A binder for this site on a Streptomycetaceae terminase has to cover greasy, aromatic helix faces while getting along with the aspartates, glutamates and arginines around them. Every structure and outcome here is a computer prediction, with nothing measured in a lab.

The target: MDFADEIAALGNSGRGIWDSVTADYDLSHFELRQLLEIARCADTLDALDADVRENGVMRDNKPNPATVEARQTRIVFARLCAALALPDLDEDEDAPPRYQRLGTRGPYRLVSEGK

The starting 66-residue minibinder, the initial lead: SALARELARLEARLPPSLAPLMDALQARMREVPEYEGPAGADEYRFIEEVAIRVAEKFLRRPPKPQ

Folding the sequences together gives this model.
């Protein structure tokens, strides 16, 4: 897996998320991609929060654009986390097909096996 | 609320290595504009439910051996 340049570009919040989760969990390639996007998004939210702290919620009698973007980015962050939380295809790599999961007989298997 | 108590119970069981991710999700909940109207309440609830699902996934996932 080769995310080296993207990991190196993470800020404090993103790197904290990446390092702590990957230290304790073996994640699939898909899960690692999702975690990286979550980490980048956390850094983006930090930058937007910093802009609001420095410049306020209003600039020149208009809402600070960072507050508008932060709302949108907050929703993206949550959706990325939801995608990470889904059961993914890695859990199925080592599992039999679902119709065979039920003791190899599945709900649609009505076979008399003799004897 | 019921969801907030469930999230707290799940977080108490998570290993410390998930704290940065869970804290980031809780920060997003705090950033939702103050429950004004239905859109704010829906956004808060969505993020709260996502946090619960993340916690549940990692509670079911075995961590690396020491």
């Amino acid at each position: 897996m080769d995310f080296a340049d993207e990991i190196a570009a993470l800020g404090n919040s993103g790197r904290g998320i990446w390092d702590s989760v990957t230290a304790d969990y073996d994640l699939s390639h898909f899960e690692l991609r999702q975690l990286l996007e979550i980490a980048r998004c956390a850094d983006t939210l930090d930058a937007l929060d910093a802009d609001v702290r420095e410049n306020g919620v209003m600039r020149d009698n208009k809402p600070n654009p960072a507050t508008v973007e932060a709302r949108q980015t907050r929703i993206v962050f949550a959706r990325l986390c939801a995608a990470l939380a889904l059961p993914d295809l890695d859990e199925d790599e080592d599992a039999p097909p679902r119709y065979q999961r039920l003791g190899t007989r599945g709900p649609y298997r009505l076979v008399s096996e003799g004897k | 609320s019921a969801l907030a108590r469930e999230l707290a119970r799940l977080e108490a069981r998570l290993p410390p290595s998930l704290a940065p991710l869970m804290d980031a999700l809780q920060a997003r909940m705090r950033e939702v504009p103050e429950y004004e109207g239905p859109a704010g309440a829906d956004e808060y609830r969505f993020i709260e439910e996502v946090a619960i699902r993340v916690a549940e996934k990692f509670l079911r996932r075995p961590p690396k051996p020491q």

The first swap, V32W, replaced a valine on the binder's second helix that only grazed target R74. It was a likely setback. The tryptophan reached target T67, A70 and R74, but binder P20 lost target G16, so the extra bulk may have disturbed the fit farther along.

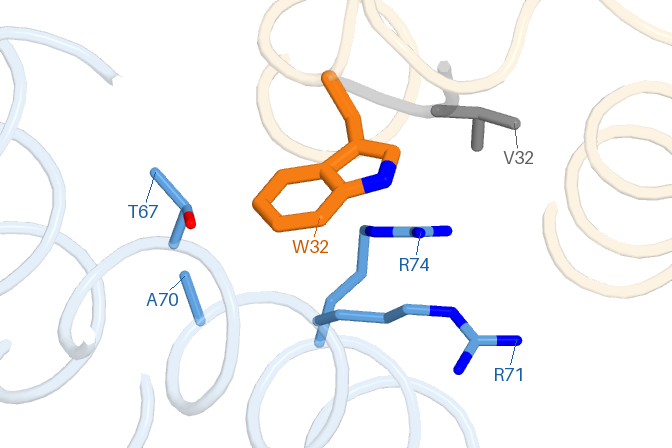
V32W near target T67, A70 and R74, with the old side chain gray, the new one orange and target residues blue. In every panel, a dashed line is a polar contact in that particular model; the description keeps to bonds found in a majority of the models.

E31Y changed the neighboring glutamate, which lay against target R74 and near the like charge of target D49. In silico, affinity fell below the current lead's. The tyrosine found no lasting partner, suggesting that a large ring suited this spot poorly.

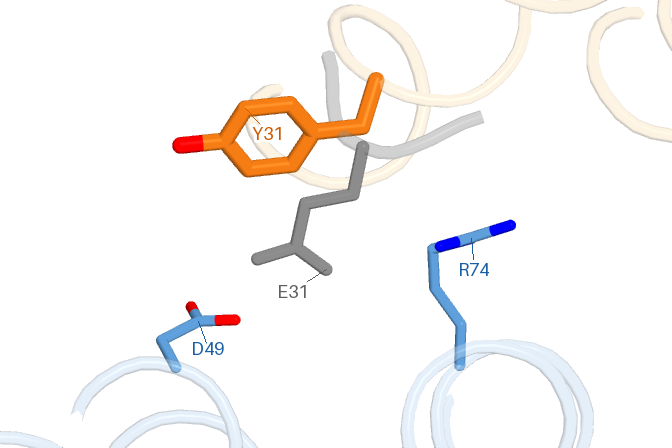
E31Y beside target D49 and R74.

E31D shortened that same glutamate. With it, the binder was expected to track the current lead closely, and the swap was left behind. The aspartate lost target R74 and stayed near D49, presumably preserving any repulsion.

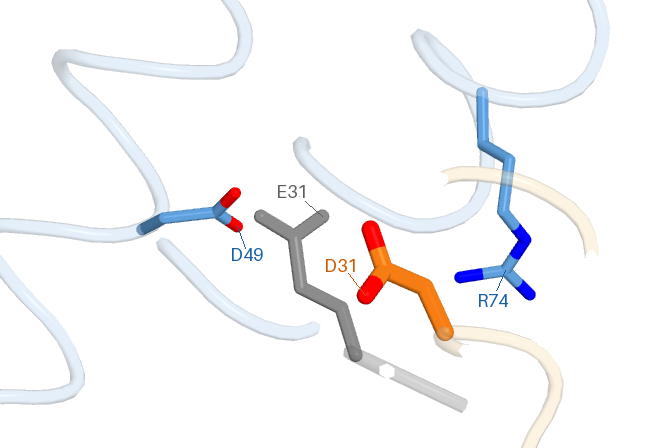
E31D beside target D49 and R74.

In the binder's tail, K64M replaced a lysine that ran along target T22 to D26 and formed a salt bridge with D26. The variant was predicted to attach about as firmly and was not kept. Methionine gave up the bridge but retained the backbone hydrogen bond to target D24, so the charge seemed dispensable.

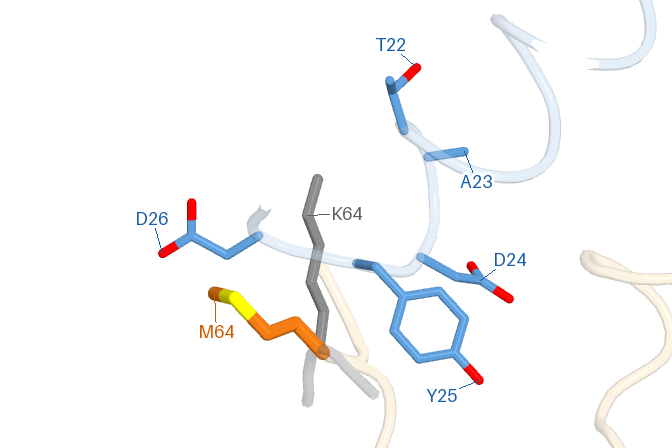
K64M along target T22 to D26.

L18I/E31A/Y35Q changed three positions on the second helix. L18 had rested on target V21 and Y25, binder E31 sat by target D49 and R74, and Y35 had no stable contact. The combination was a likely improvement and became the current lead. Isoleucine kept the leucine's partners and glutamine stayed free, while binder R28 gained a salt bridge to target D49. Removing the acid without adding bulk may have eased repulsion, though no swap was tested alone.

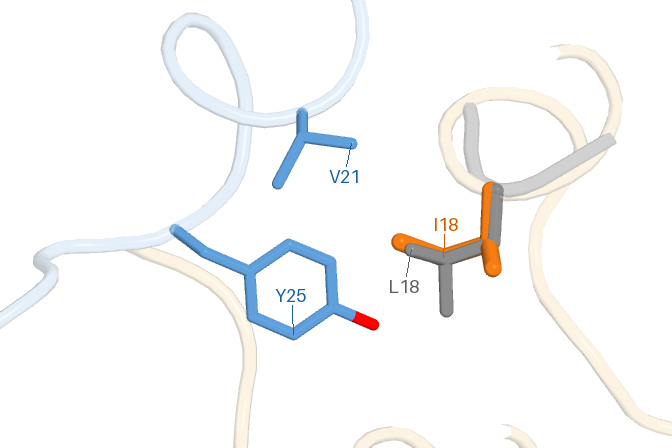
L18I against target V21 and Y25.

P63R replaced a tail proline that leaned on target Y25. Computed affinity improved, making this the current lead. The arginine kept Y25 and added packing and a salt bridge with target D24, plausibly a good match for this acidic edge.

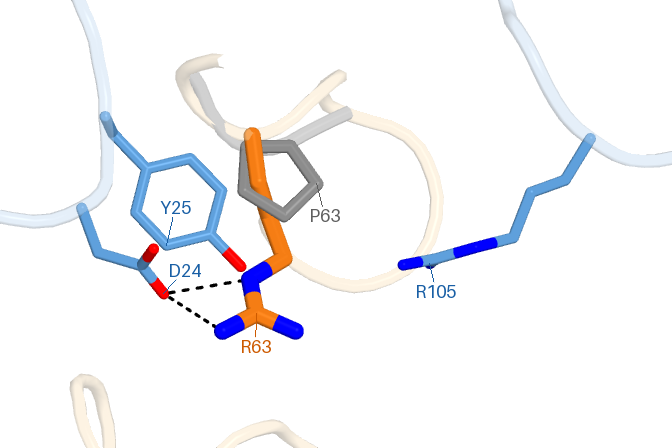
P63R with target D24 and Y25, the old binder laid onto the new pose.

V32N/F58I/K64R altered the valine near target R74, the tail lysine by target D26, and a third-helix phenylalanine nestled against target V21, Y25 and L84. With these swaps, the binder was expected to fall far short of the current lead. The pose shifted: I58 held only target Y25 and N32 had no steady partner, although R64 kept the bridge to target D26. Losing the ring's broad hydrophobic contact is a reasonable but unproven explanation.

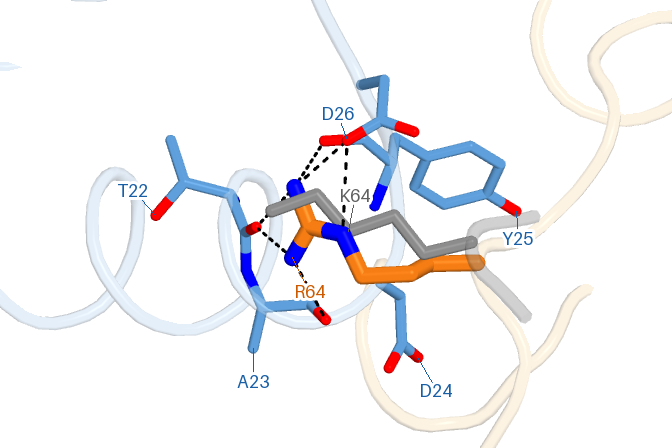
K64R along target T22 to D26.

R28D reversed the charge of a second-helix arginine that touched target L45, R74 and F77 and paired with D46 and D49. The modelled grip was about equally firm, and the arginine stayed. Aspartate touched only target R74; the contacts do not explain why losing the bridges cost so little.

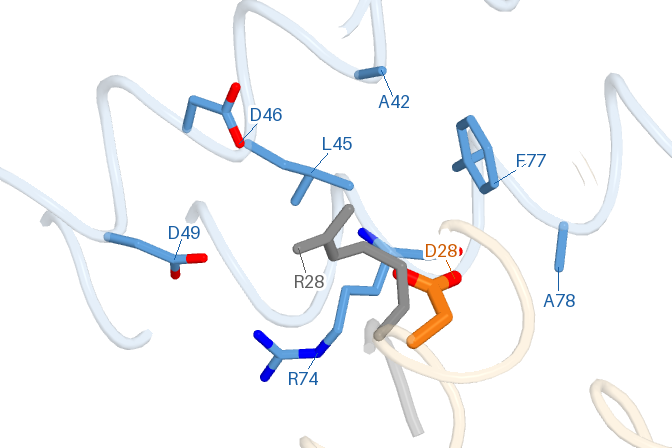
R28D among target L45, D46, D49, R74 and F77.

L25Q/E43F/V54A replaced a second-helix leucine lying on target F77 and C81, plus two third-helix residues: a glutamate paired with target R74 and a valine on target C81. This was likely a major setback. The binder shifted, with Q25 keeping only target C81, F43 meeting target A78, and A54 just brushing target A85. Thinner hydrophobic packing and the missing salt bridge may both have contributed.

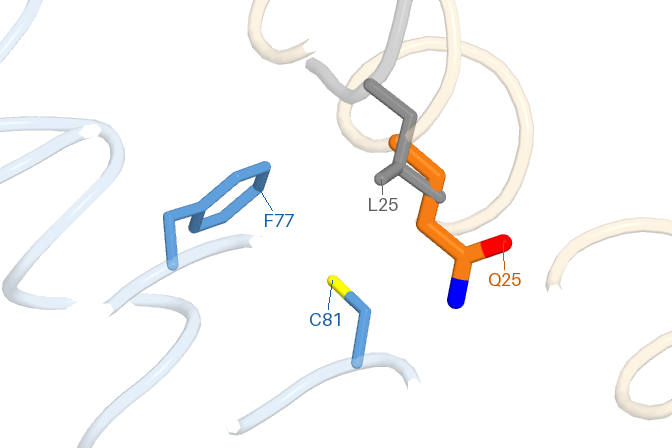
L25Q against target F77 and C81.

P15D/E36M/V50L changed a loop proline on target Y25, a second-helix glutamate skimming target R71, and a third-helix valine on target C81 and A82. In silico, affinity dropped sharply. L50 added target A78 and M36 held nothing steadily, while D15 sat near target D24. That meeting of two acids may have hurt, but its effect was not isolated.

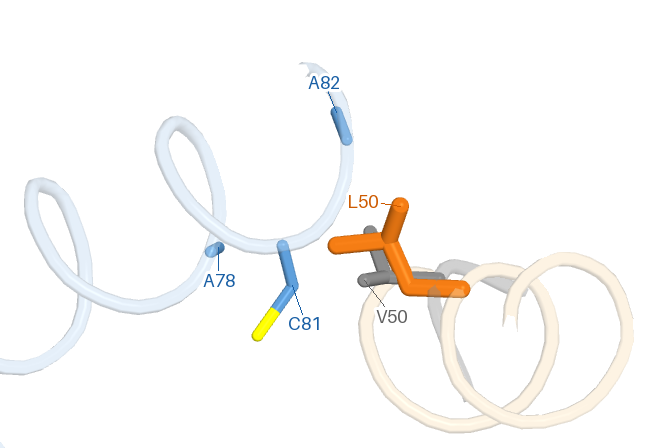
V50L against target A78, C81 and A82.

S17Y/V32W/P62I replaced a second-helix serine hydrogen-bonded to target S20 and D24, along with the valine near target R74 and a tail proline grazing target Y25. The binder was expected to trail the current lead badly. No reliable bound arrangement emerged. Tyrosine may have crowded the serine's site, and V32W had already fared poorly alone.

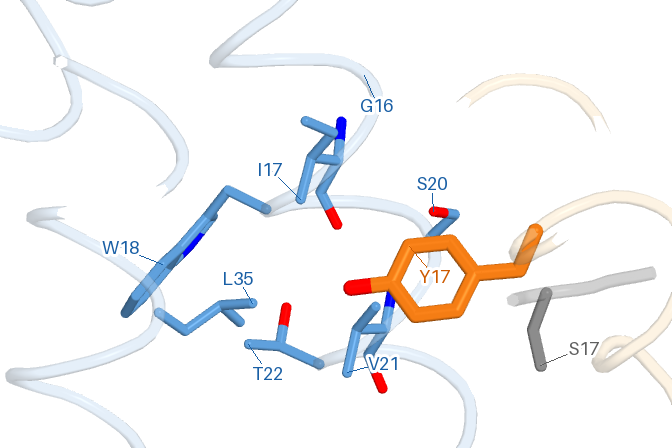
S17Y near target I17, S20 and V21, the variant laid onto the earlier design's pose.

On the third helix, K57R replaced a lysine that paired with target E31, touched L84 and A85, and hydrogen-bonded to the backbone of L84 and L86. The variant was predicted to hold about as firmly, and lysine was retained. Arginine lost the backbone bonds but kept the salt bridge and target A85, which may have been enough.

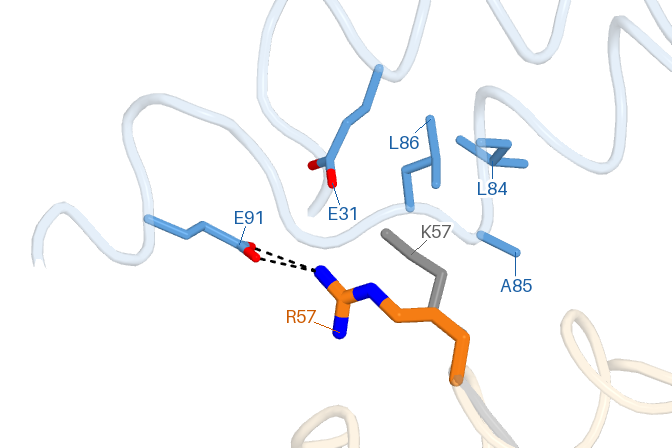
K57R with target E31 and L84 to L86, the old binder laid onto the new pose.

P33E replaced a second-helix proline in faint contact with target R74. It was a likely improvement and became the current lead. The glutamate had no steady partner itself, but binder V32 settled onto target R74, and binder Q35 hydrogen-bonded to target D49 and touched V52. Since proline constrains the backbone, removing it may have let its neighbors fit better.

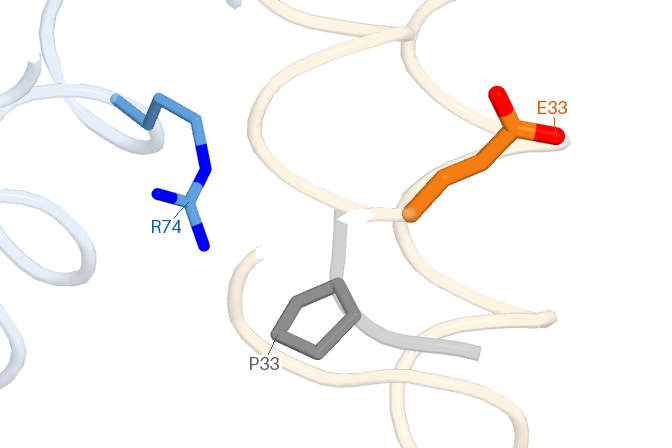
P33E near target R74.

L21K/R53A/K57L changed a second-helix leucine on target I17, a third-helix arginine skirting target A85, and the lysine paired with target E31. Computed affinity declined steeply, and the binder could not be placed with confidence. Putting charge on a greasy patch while removing a salt bridge could account for this.

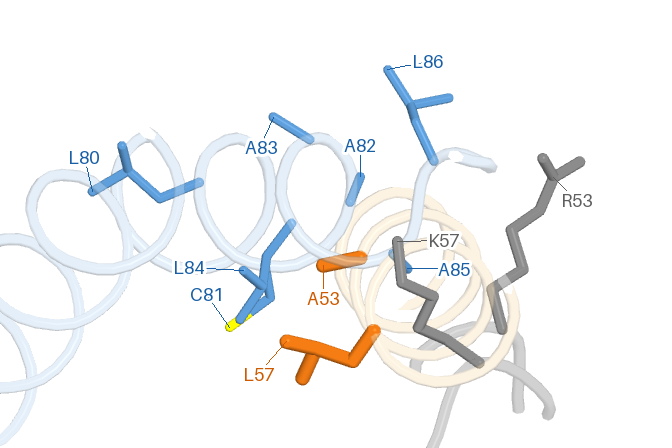
K57L and R53A near target L80 to L86, the variant laid onto the earlier design's pose.

L25E revisited the leucine on target F77 and C81. With it, the binder was expected to keep pace with the current lead, which stayed unchanged. Glutamate preserved both contacts, perhaps through its methylene groups. That tolerance cautions against blaming the earlier triple swap's decline on L25Q alone.

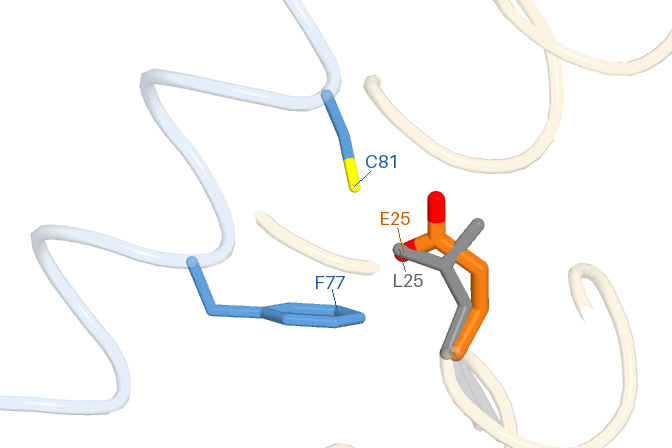
L25E against target F77 and C81.

R63Q replaced the tail arginine that lay on target Y25 and paired with D24. Attachment was predicted to be about equally firm, so the arginine remained. Glutamine kept Y25 and hydrogen-bonded to D24, suggesting that a polar contact could serve without a positive charge.

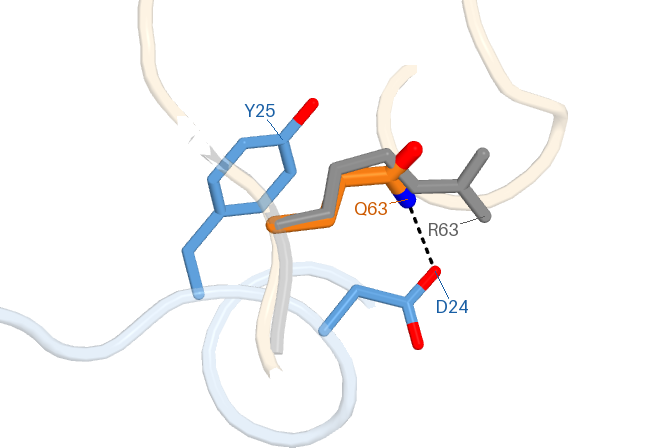
R63Q beside target D24 and Y25.

The best design carried L18I/E31A/P33E/Y35Q/P63R and was predicted to bind far better than the start: SALARELARLEARLPPSIAPLMDALQARMRAVEEQEGPAGADEYRFIEEVAIRVAEKFLRRPRKPQ

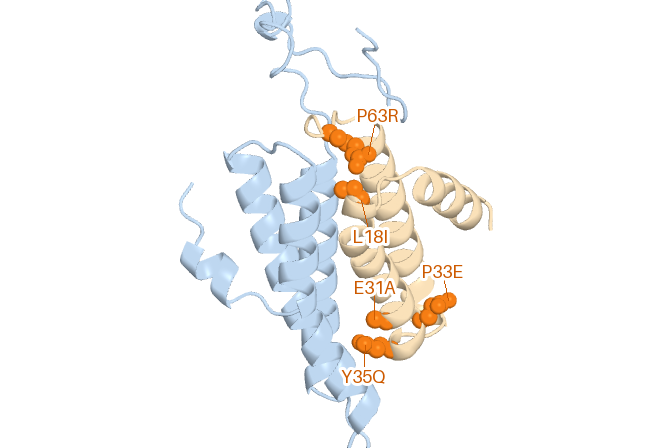
The final complex, with the target pale blue, the binder pale orange and side chains that differ from the start as orange spheres.

The predictions favored a hydrophobic center, with binder L21 on target I17, binder F58 on target V21, Y25 and L84, and binder L25, V50 and V54 around target C81. At the edges, they favored a positive residue at binder 57 for target E31 and a long hydrogen-bond donor at 63 for target D24. Near target D49 and R74, they preferred glutamate over proline at 33 and, within a combined swap, a small neutral residue at 31. The charges at 28 and 64 were individually expendable, and 25 tolerated glutamate.

They disfavored bulky aromatics at binder 31 and 32. More tentatively, because the evidence came from combined swaps, they also argued against an acid at 15, a large ring at 17, a charge at 21, a greasy residue at 43 or 57, and smaller side chains at 54 and 58.